Minibinder design against the MGS-like domain of Burkholderia mallei PurH

The site on the MGS-like domain of Burkholderia mallei PurH, a bifunctional purine biosynthesis protein, posed a problem of mixed chemistry. A binder had to cover leucine, valine and phenylalanine side chains on helices and strands while accommodating the polar groups beside them. The designs below were variants of a 63-residue minibinder, each compared with its parent, the best design up to that point. All structures and binding effects were model predictions, and experiments might show otherwise.

Target sequence: MIKQALISVSDKTGIVDFAKALSALGVKLLSTGGTAKLLADAGLPVTEVADYTGFPEMLDGRVKTLHPKVHGGILARRDLPEHMQALEAHGIPTIDLLVVNLYPFVQTIAKDDCTLADAIENIDIGGPTMLRSAAKNHRDVTVVV

Starting binder: MKFITKFKGYTYTSYYDEKSKKFYVKIEDKDGKETFKEIDSLEFAKMFLFMAENGENKEIILN

In the starting model, the binder's helix lay against target F18, A21, L22 and L25. Binder Y16 and E18 met the target around T13, and I60 and L62, in the binder's last strand, rested on target V144.

A45->D/L49->K made predicted affinity much lower than that of the starting binder. Both positions lay on the binder's helix, where A45 had sat against target A21 and L49 against target I2, L22 and L25. The variant could not be placed reliably on the target. Burying charges against these hydrocarbon side chains was probably costly, though the effects of the two edits could not be separated.

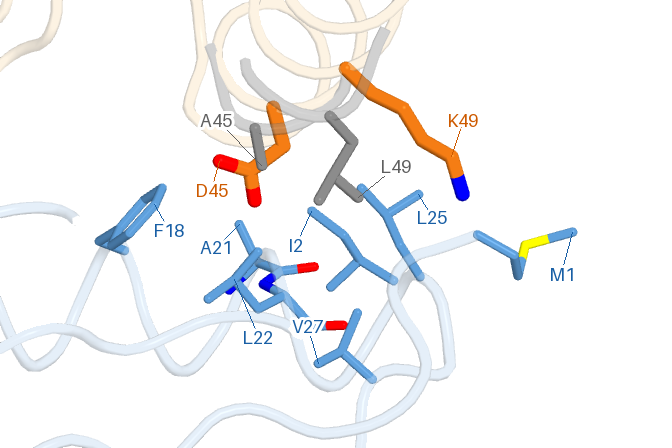
A45->D/L49->K laid onto the parent's pose near target I2, A21, L22 and L25, with old side chains gray, new ones orange and target residues blue. In every panel, a dashed line is a polar contact in that particular model; only those that persist from model to model count as bonds in the text.

F3->W/E18->D outperformed the starting binder in silico and became the parent. In the binder's first strand, F3 had made no consistent target contact, whereas the larger tryptophan just reached target V144. In a binder loop, E18 had rested on target T13, and the shorter aspartate only grazed T13 and G14. Binder Y16 gained packing and a hydrogen bond with target D17, while binder F23 lost contact with it. This design alone could not show which edit helped.

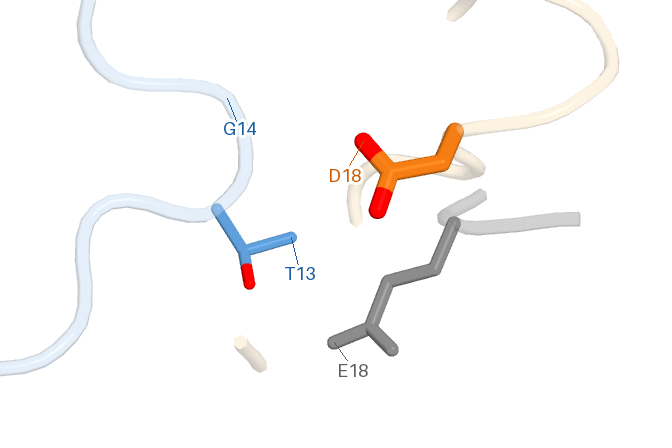
E18->D beside target T13 and G14.

L62->Q underperformed badly in silico and was dropped. The leucine, near the end of the binder's last strand, had leaned on target V145, and with glutamine there no dependable binding pose emerged. In this parent, the strand may have relied on that nonpolar contact to stay in place.

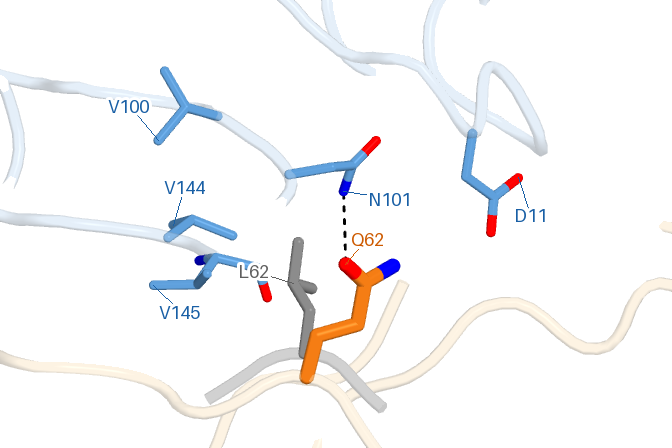
L62->Q near target V100, N101, V144 and V145.

With W3->F/L42->E, predicted affinity was far lower. The first edit took away the tryptophan that brushed target V144, and the second put a carboxylate where the binder's helix had covered target L25. The resulting complex was too uncertain to read contacts from. A charge against leucine was a plausible cause, but the smaller ring at position 3 could also have contributed.

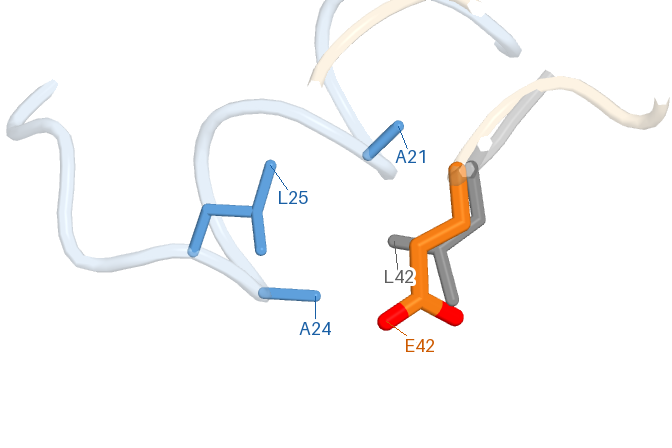
L42->E near target A21, A24 and L25.

A45->N gave much lower predicted affinity, with no reliable pose. Binder A45 had met target A21, and two methyl groups in contact allow helices to approach closely. Asparagine is uncharged, so this result suggested that extra bulk or polarity was enough to spoil the fit. That reading also suited the earlier design containing aspartate here.

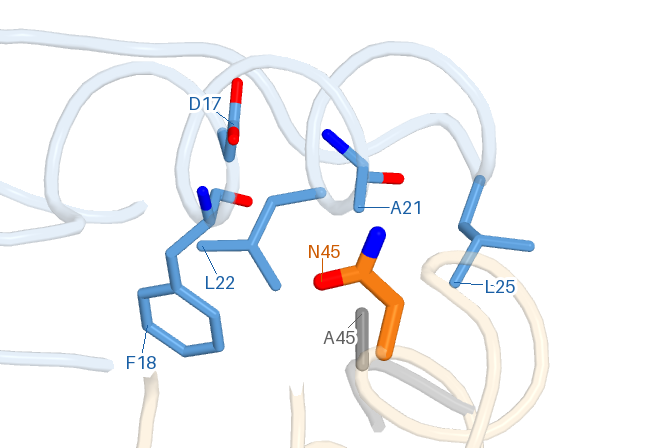
A45->N laid onto the parent's pose, near target D17, F18, A21 and L22.

Y16->N/F48->K fell far below the parent in silico. Binder Y16, in the second strand, had covered target T13, G14 and D17 and hydrogen-bonded to D17. Binder F48 had reached from the helix to target F18, L97 and V144. The variant had no trustworthy pose. Asparagine lacks tyrosine's reach and flat surface, and lysine brought a charge to a greasy patch, so either edit could have been responsible.

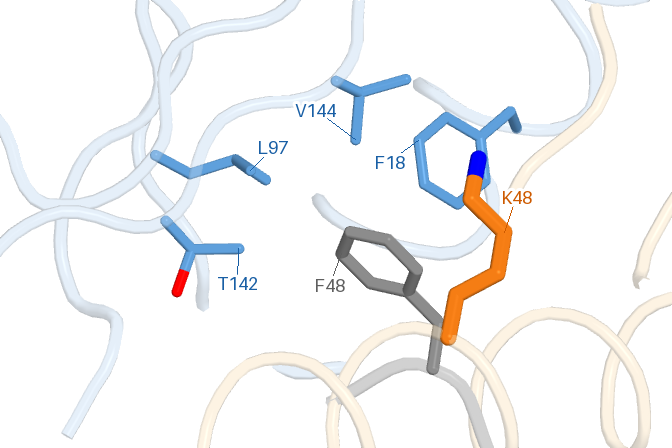
F48->K laid onto the parent's pose, among target F18, L97, T142 and V144.

D18->E raised predicted affinity and was carried forward. Restoring glutamate to the binder loop turned a glancing touch on target T13 and G14 back into packing on T13, presumably because the extra methylene gave the necessary reach. The new parent differed from the start only by F3->W. The earlier gain could therefore be assigned to the tryptophan, with the aspartate acting as a drag on it.

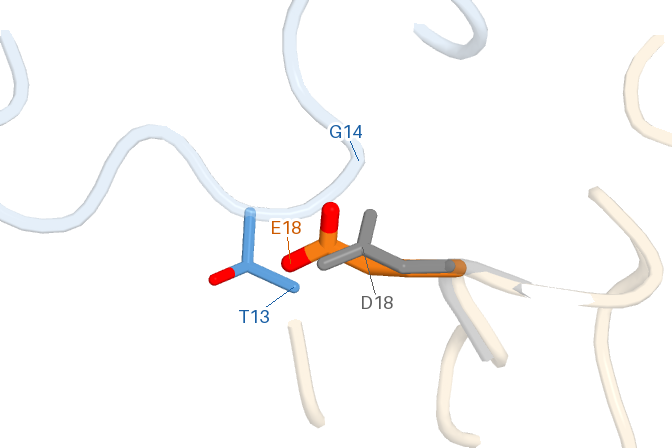
D18->E beside target T13 and G14.

K58->M/E59->D underperformed in silico, and the parent stayed. Binder K58, in the loop before the last strand, had lain against target R139, whereas methionine only skimmed target T142. Position 59 made slight contact with target V143 as either acid. Elsewhere, binder W3 gained target F18 and binder L49 lost target V27. These small shifts did not identify the harmful edit.

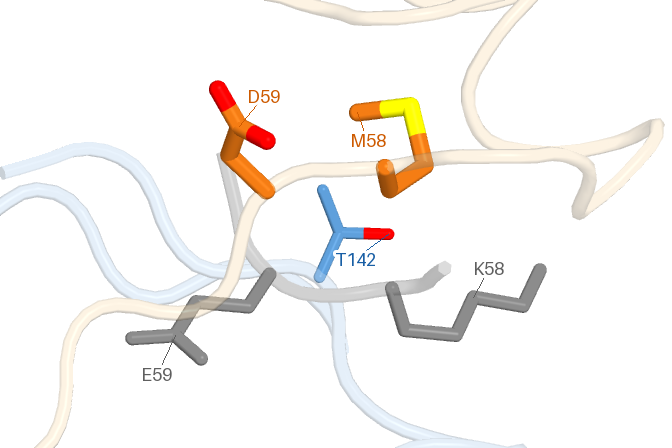
K58->M/E59->D near target T142, with the parent laid onto the new pose.

For E59->V, predicted affinity was higher, and this design became the parent. The valine only brushed target V143 and V145, but its neighbor, binder I60, gained a backbone hydrogen bond with V145. Binder W3 also settled on target F18, while the contacts of binder L49 with target V27 and binder K58 with target R139 disappeared. Valine branches at its beta carbon and favors an extended backbone, so it may have helped the binder's strand pair with the target's. It also removed a charge from beside the target's valines.

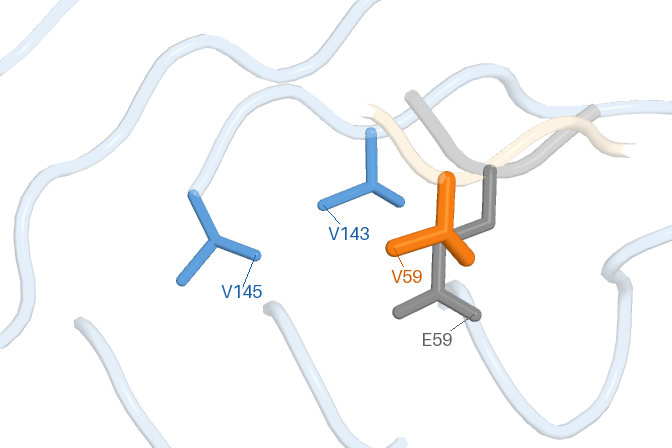
E59->V beside target V143 and V145.

S41->F lowered predicted affinity sharply. The serine on the binder's helix had touched target D17, and phenylalanine spread across target G14, D17 and F18. However, binder W3 lost target F18 and V144, and binder M1 lost target D11. The large ring seemed to gain its local contacts by displacing more useful ones.

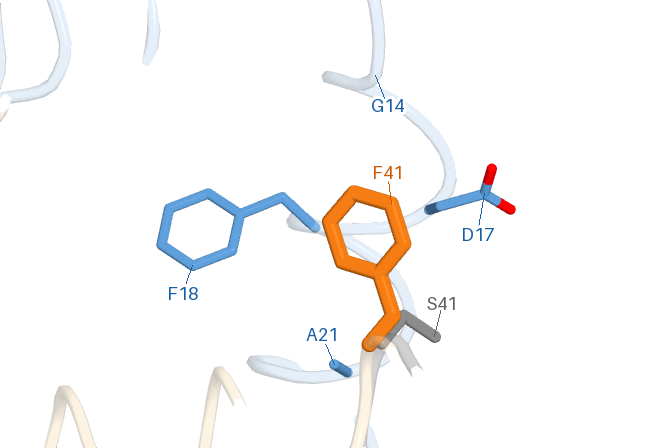
S41->F near target G14, D17, F18 and A21.

E18->R was far behind the parent in silico. Arginine kept the loop's packing on target T13 and even added a hydrogen bond to it. Around it, binder M1 shifted from target D11 and T13 to target F18, binder W3 lost F18, and binder F23 regained target D17. The longer, oppositely charged side chain may have disturbed the seating of the binder's N-terminal end by more than a hydrogen bond could repay.

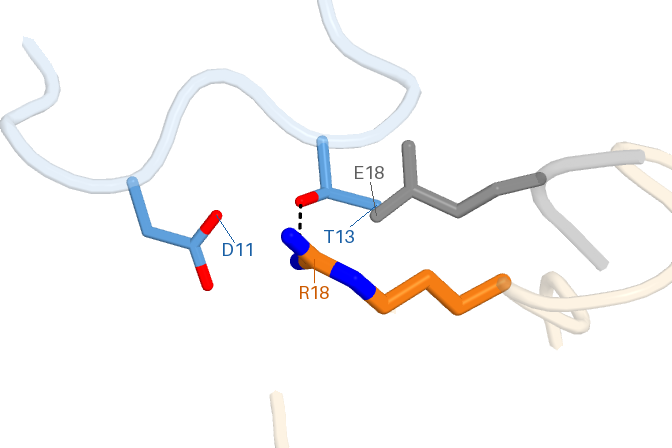
E18->R near target D11 and T13, with the parent laid onto the new pose.

With I60->A, the binder had lower predicted affinity. Alanine preserved the strand's backbone hydrogen bonds to target V143 and V145 and still touched V144, although binder M1 lost target T13. A methyl group covers less of a valine than isoleucine does, and alanine is a poorer strand former. Either could explain a loss despite intact pairing.

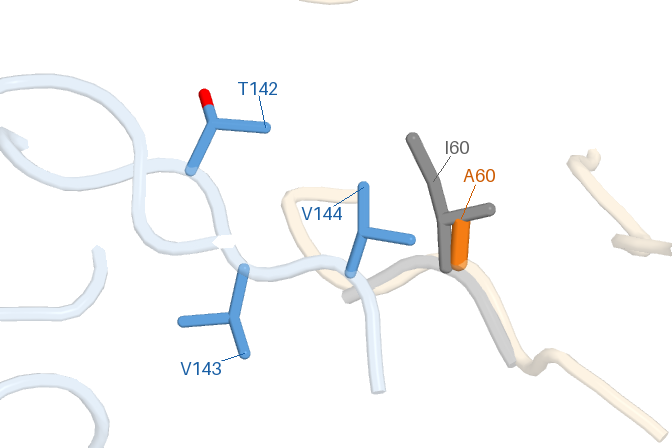
I60->A beside target T142, V143 and V144.

V59->T/L62->Q underperformed by a wide margin in silico, and no credible pose was found. In the parent, binder V59 had lightly touched target V143 and V145, while binder L62 packed on V144 and V145 and formed a backbone hydrogen bond with V145. Threonine keeps valine's branching but replaces a methyl with a hydroxyl. Together, the edits may have left this strand too polar for the valines it faced.

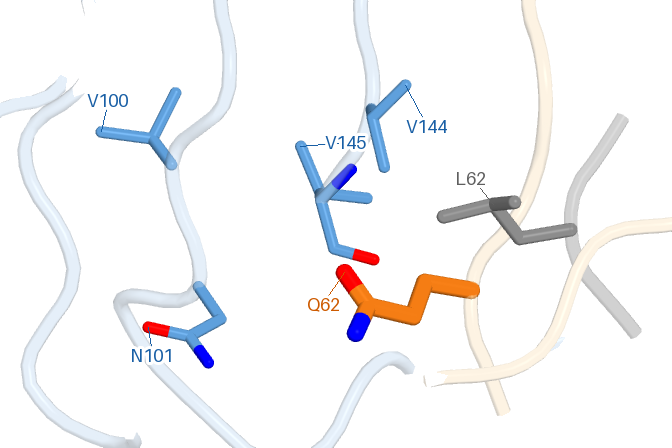
L62->Q, from the V59->T/L62->Q design, near target V100, N101, V144 and V145.

S41->P left predicted affinity essentially unchanged and was not kept. Proline touched target D17 much as serine had. Proline is often tolerated near the beginning of a helix, where this binder residue sat. Set beside the phenylalanine result, this suggested that compactness mattered more here than the hydroxyl.

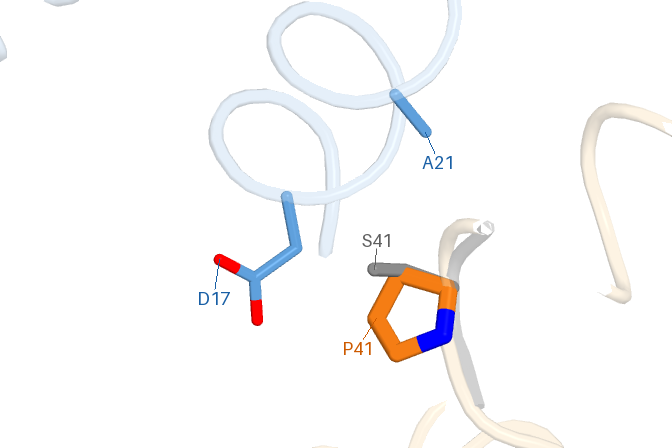
S41->P near target D17 and A21.

L62->Q, made this time on the parent carrying E18 and V59, outperformed it in silico and was carried forward. Glutamine retained leucine's packing on target V144 and V145 and the backbone hydrogen bond with V145. It added hydrogen bonds to target N101 and the backbone of target V100, polar partners that a leucine side chain cannot satisfy. Binder W3 gained target V99, while binder M1 lost target D11.

The same edit had done badly with D18 and E59 in the binder, and again with T59. The latter design differed from this one only at position 59, so valine there mattered. A well-seated strand was probably needed before the amide could find its partners.

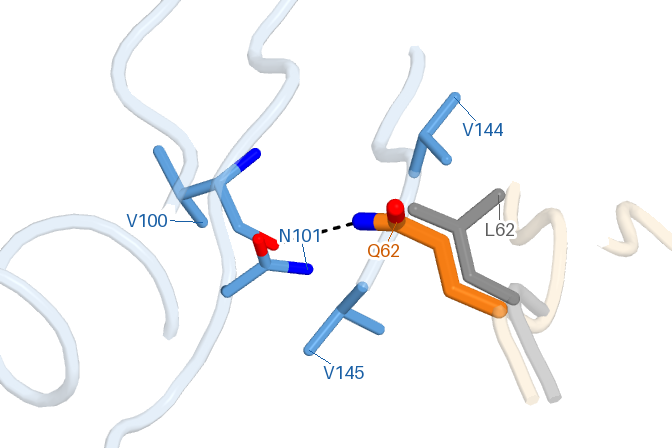
L62->Q beside target V100, N101, V144 and V145.

K58->I brought predicted affinity down. In this parent, binder K58 made a backbone hydrogen bond with target V143, which isoleucine merely grazed. Binder I60 also lost its backbone bond to V143, binder Q62 its bond to target V100, and binder W3 its contact with target V99. A branched side chain in this loop may have changed the approach to the strand and loosened the pairing.

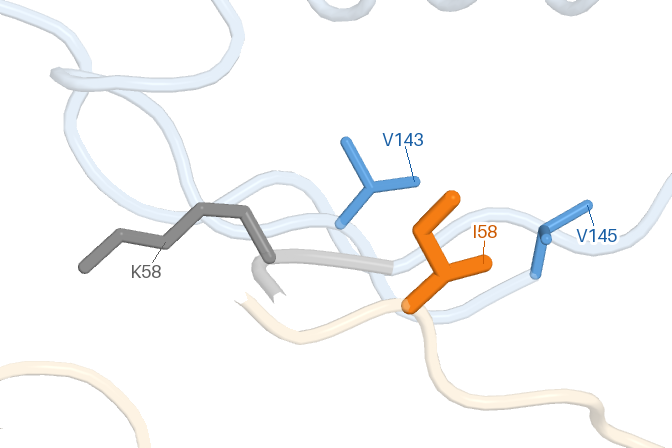
K58->I near target V143 and V145, with the parent laid onto the new pose.

K58->R underperformed heavily in silico despite keeping the positive charge. The backbone hydrogen bond with target V143 again gave way to a faint contact, and binder W3 lost target V99. Charge alone evidently did not account for the preference for lysine, and the contacts did not explain why the loss was so large.

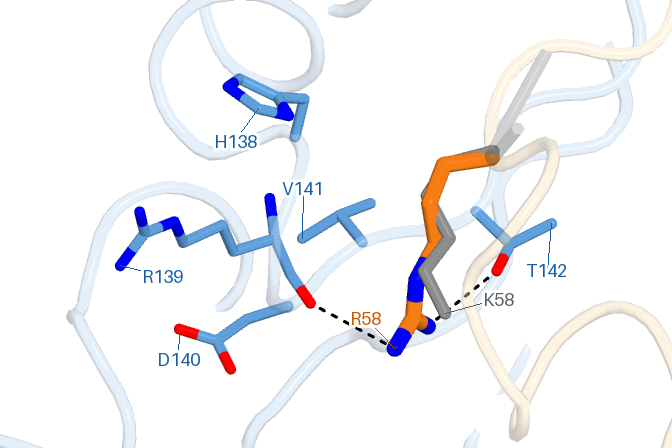
K58->R near target H138, R139, D140, V141 and T142.

After F44->M, predicted affinity was much lower. Binder F44 had reached from the helix to target F18, whereas methionine held no consistent target contact. Binder Q62 also lost its hydrogen bonds to target V100 and N101, although binder K58 picked up target H138. Being nonpolar was not sufficient, and the rigid aromatic ring probably supplied a shape that flexible methionine could not.

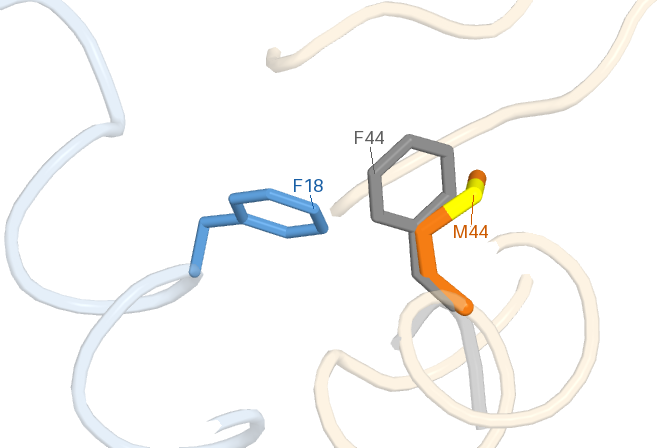
F44->M beside target F18.

K30->E performed about as well as the parent in silico and was not adopted. Neither residue in this binder loop had a lasting contact with the target, which fitted the indifference to a charge reversal.

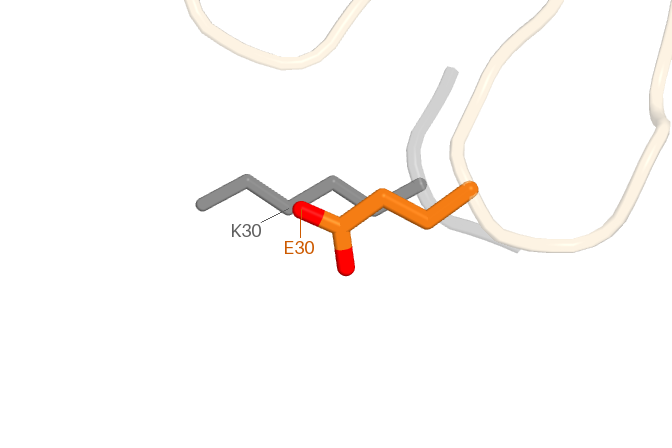
K30->E, with no target residue close enough to be drawn.

The best design overall carried F3->W/E59->V/L62->Q. It far outperformed the starting binder in silico, and its interface was modelled with confidence.

Final binder: MKWITKFKGYTYTSYYDEKSKKFYVKIEDKDGKETFKEIDSLEFAKMFLFMAENGENKVIIQN

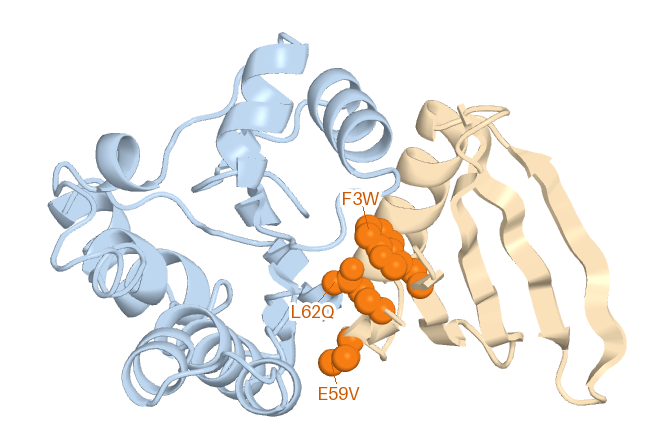
The whole final complex, with the target pale blue, the binder pale orange and side chains that differ from the start as orange spheres.

The predictions favored a close-fitting nonpolar center, with binder W3 on target F18, V99 and V144, an aromatic F44 on target F18, and a small A45 against target A21. Binder L42, F48 and L49 completed this surface. Designs that put charges there fared badly, though each also carried a second edit. At the rim, the preferred binder had Y16 at target D17, glutamate at position 18 rather than aspartate or arginine, and a compact residue at position 41.

The predictions also favored backbone pairing with target V143 and V145, supported by binder K58, a nonpolar, branched V59 and a full-sized I60. Glutamine at binder position 62 suited target N101 and the V100 backbone, but helped only with V59 present. The changes to avoid were polar or charged groups against the nonpolar center, bulk at binder position 41, and substitutions that loosened the strand pairing, even ones as conservative as lysine to arginine.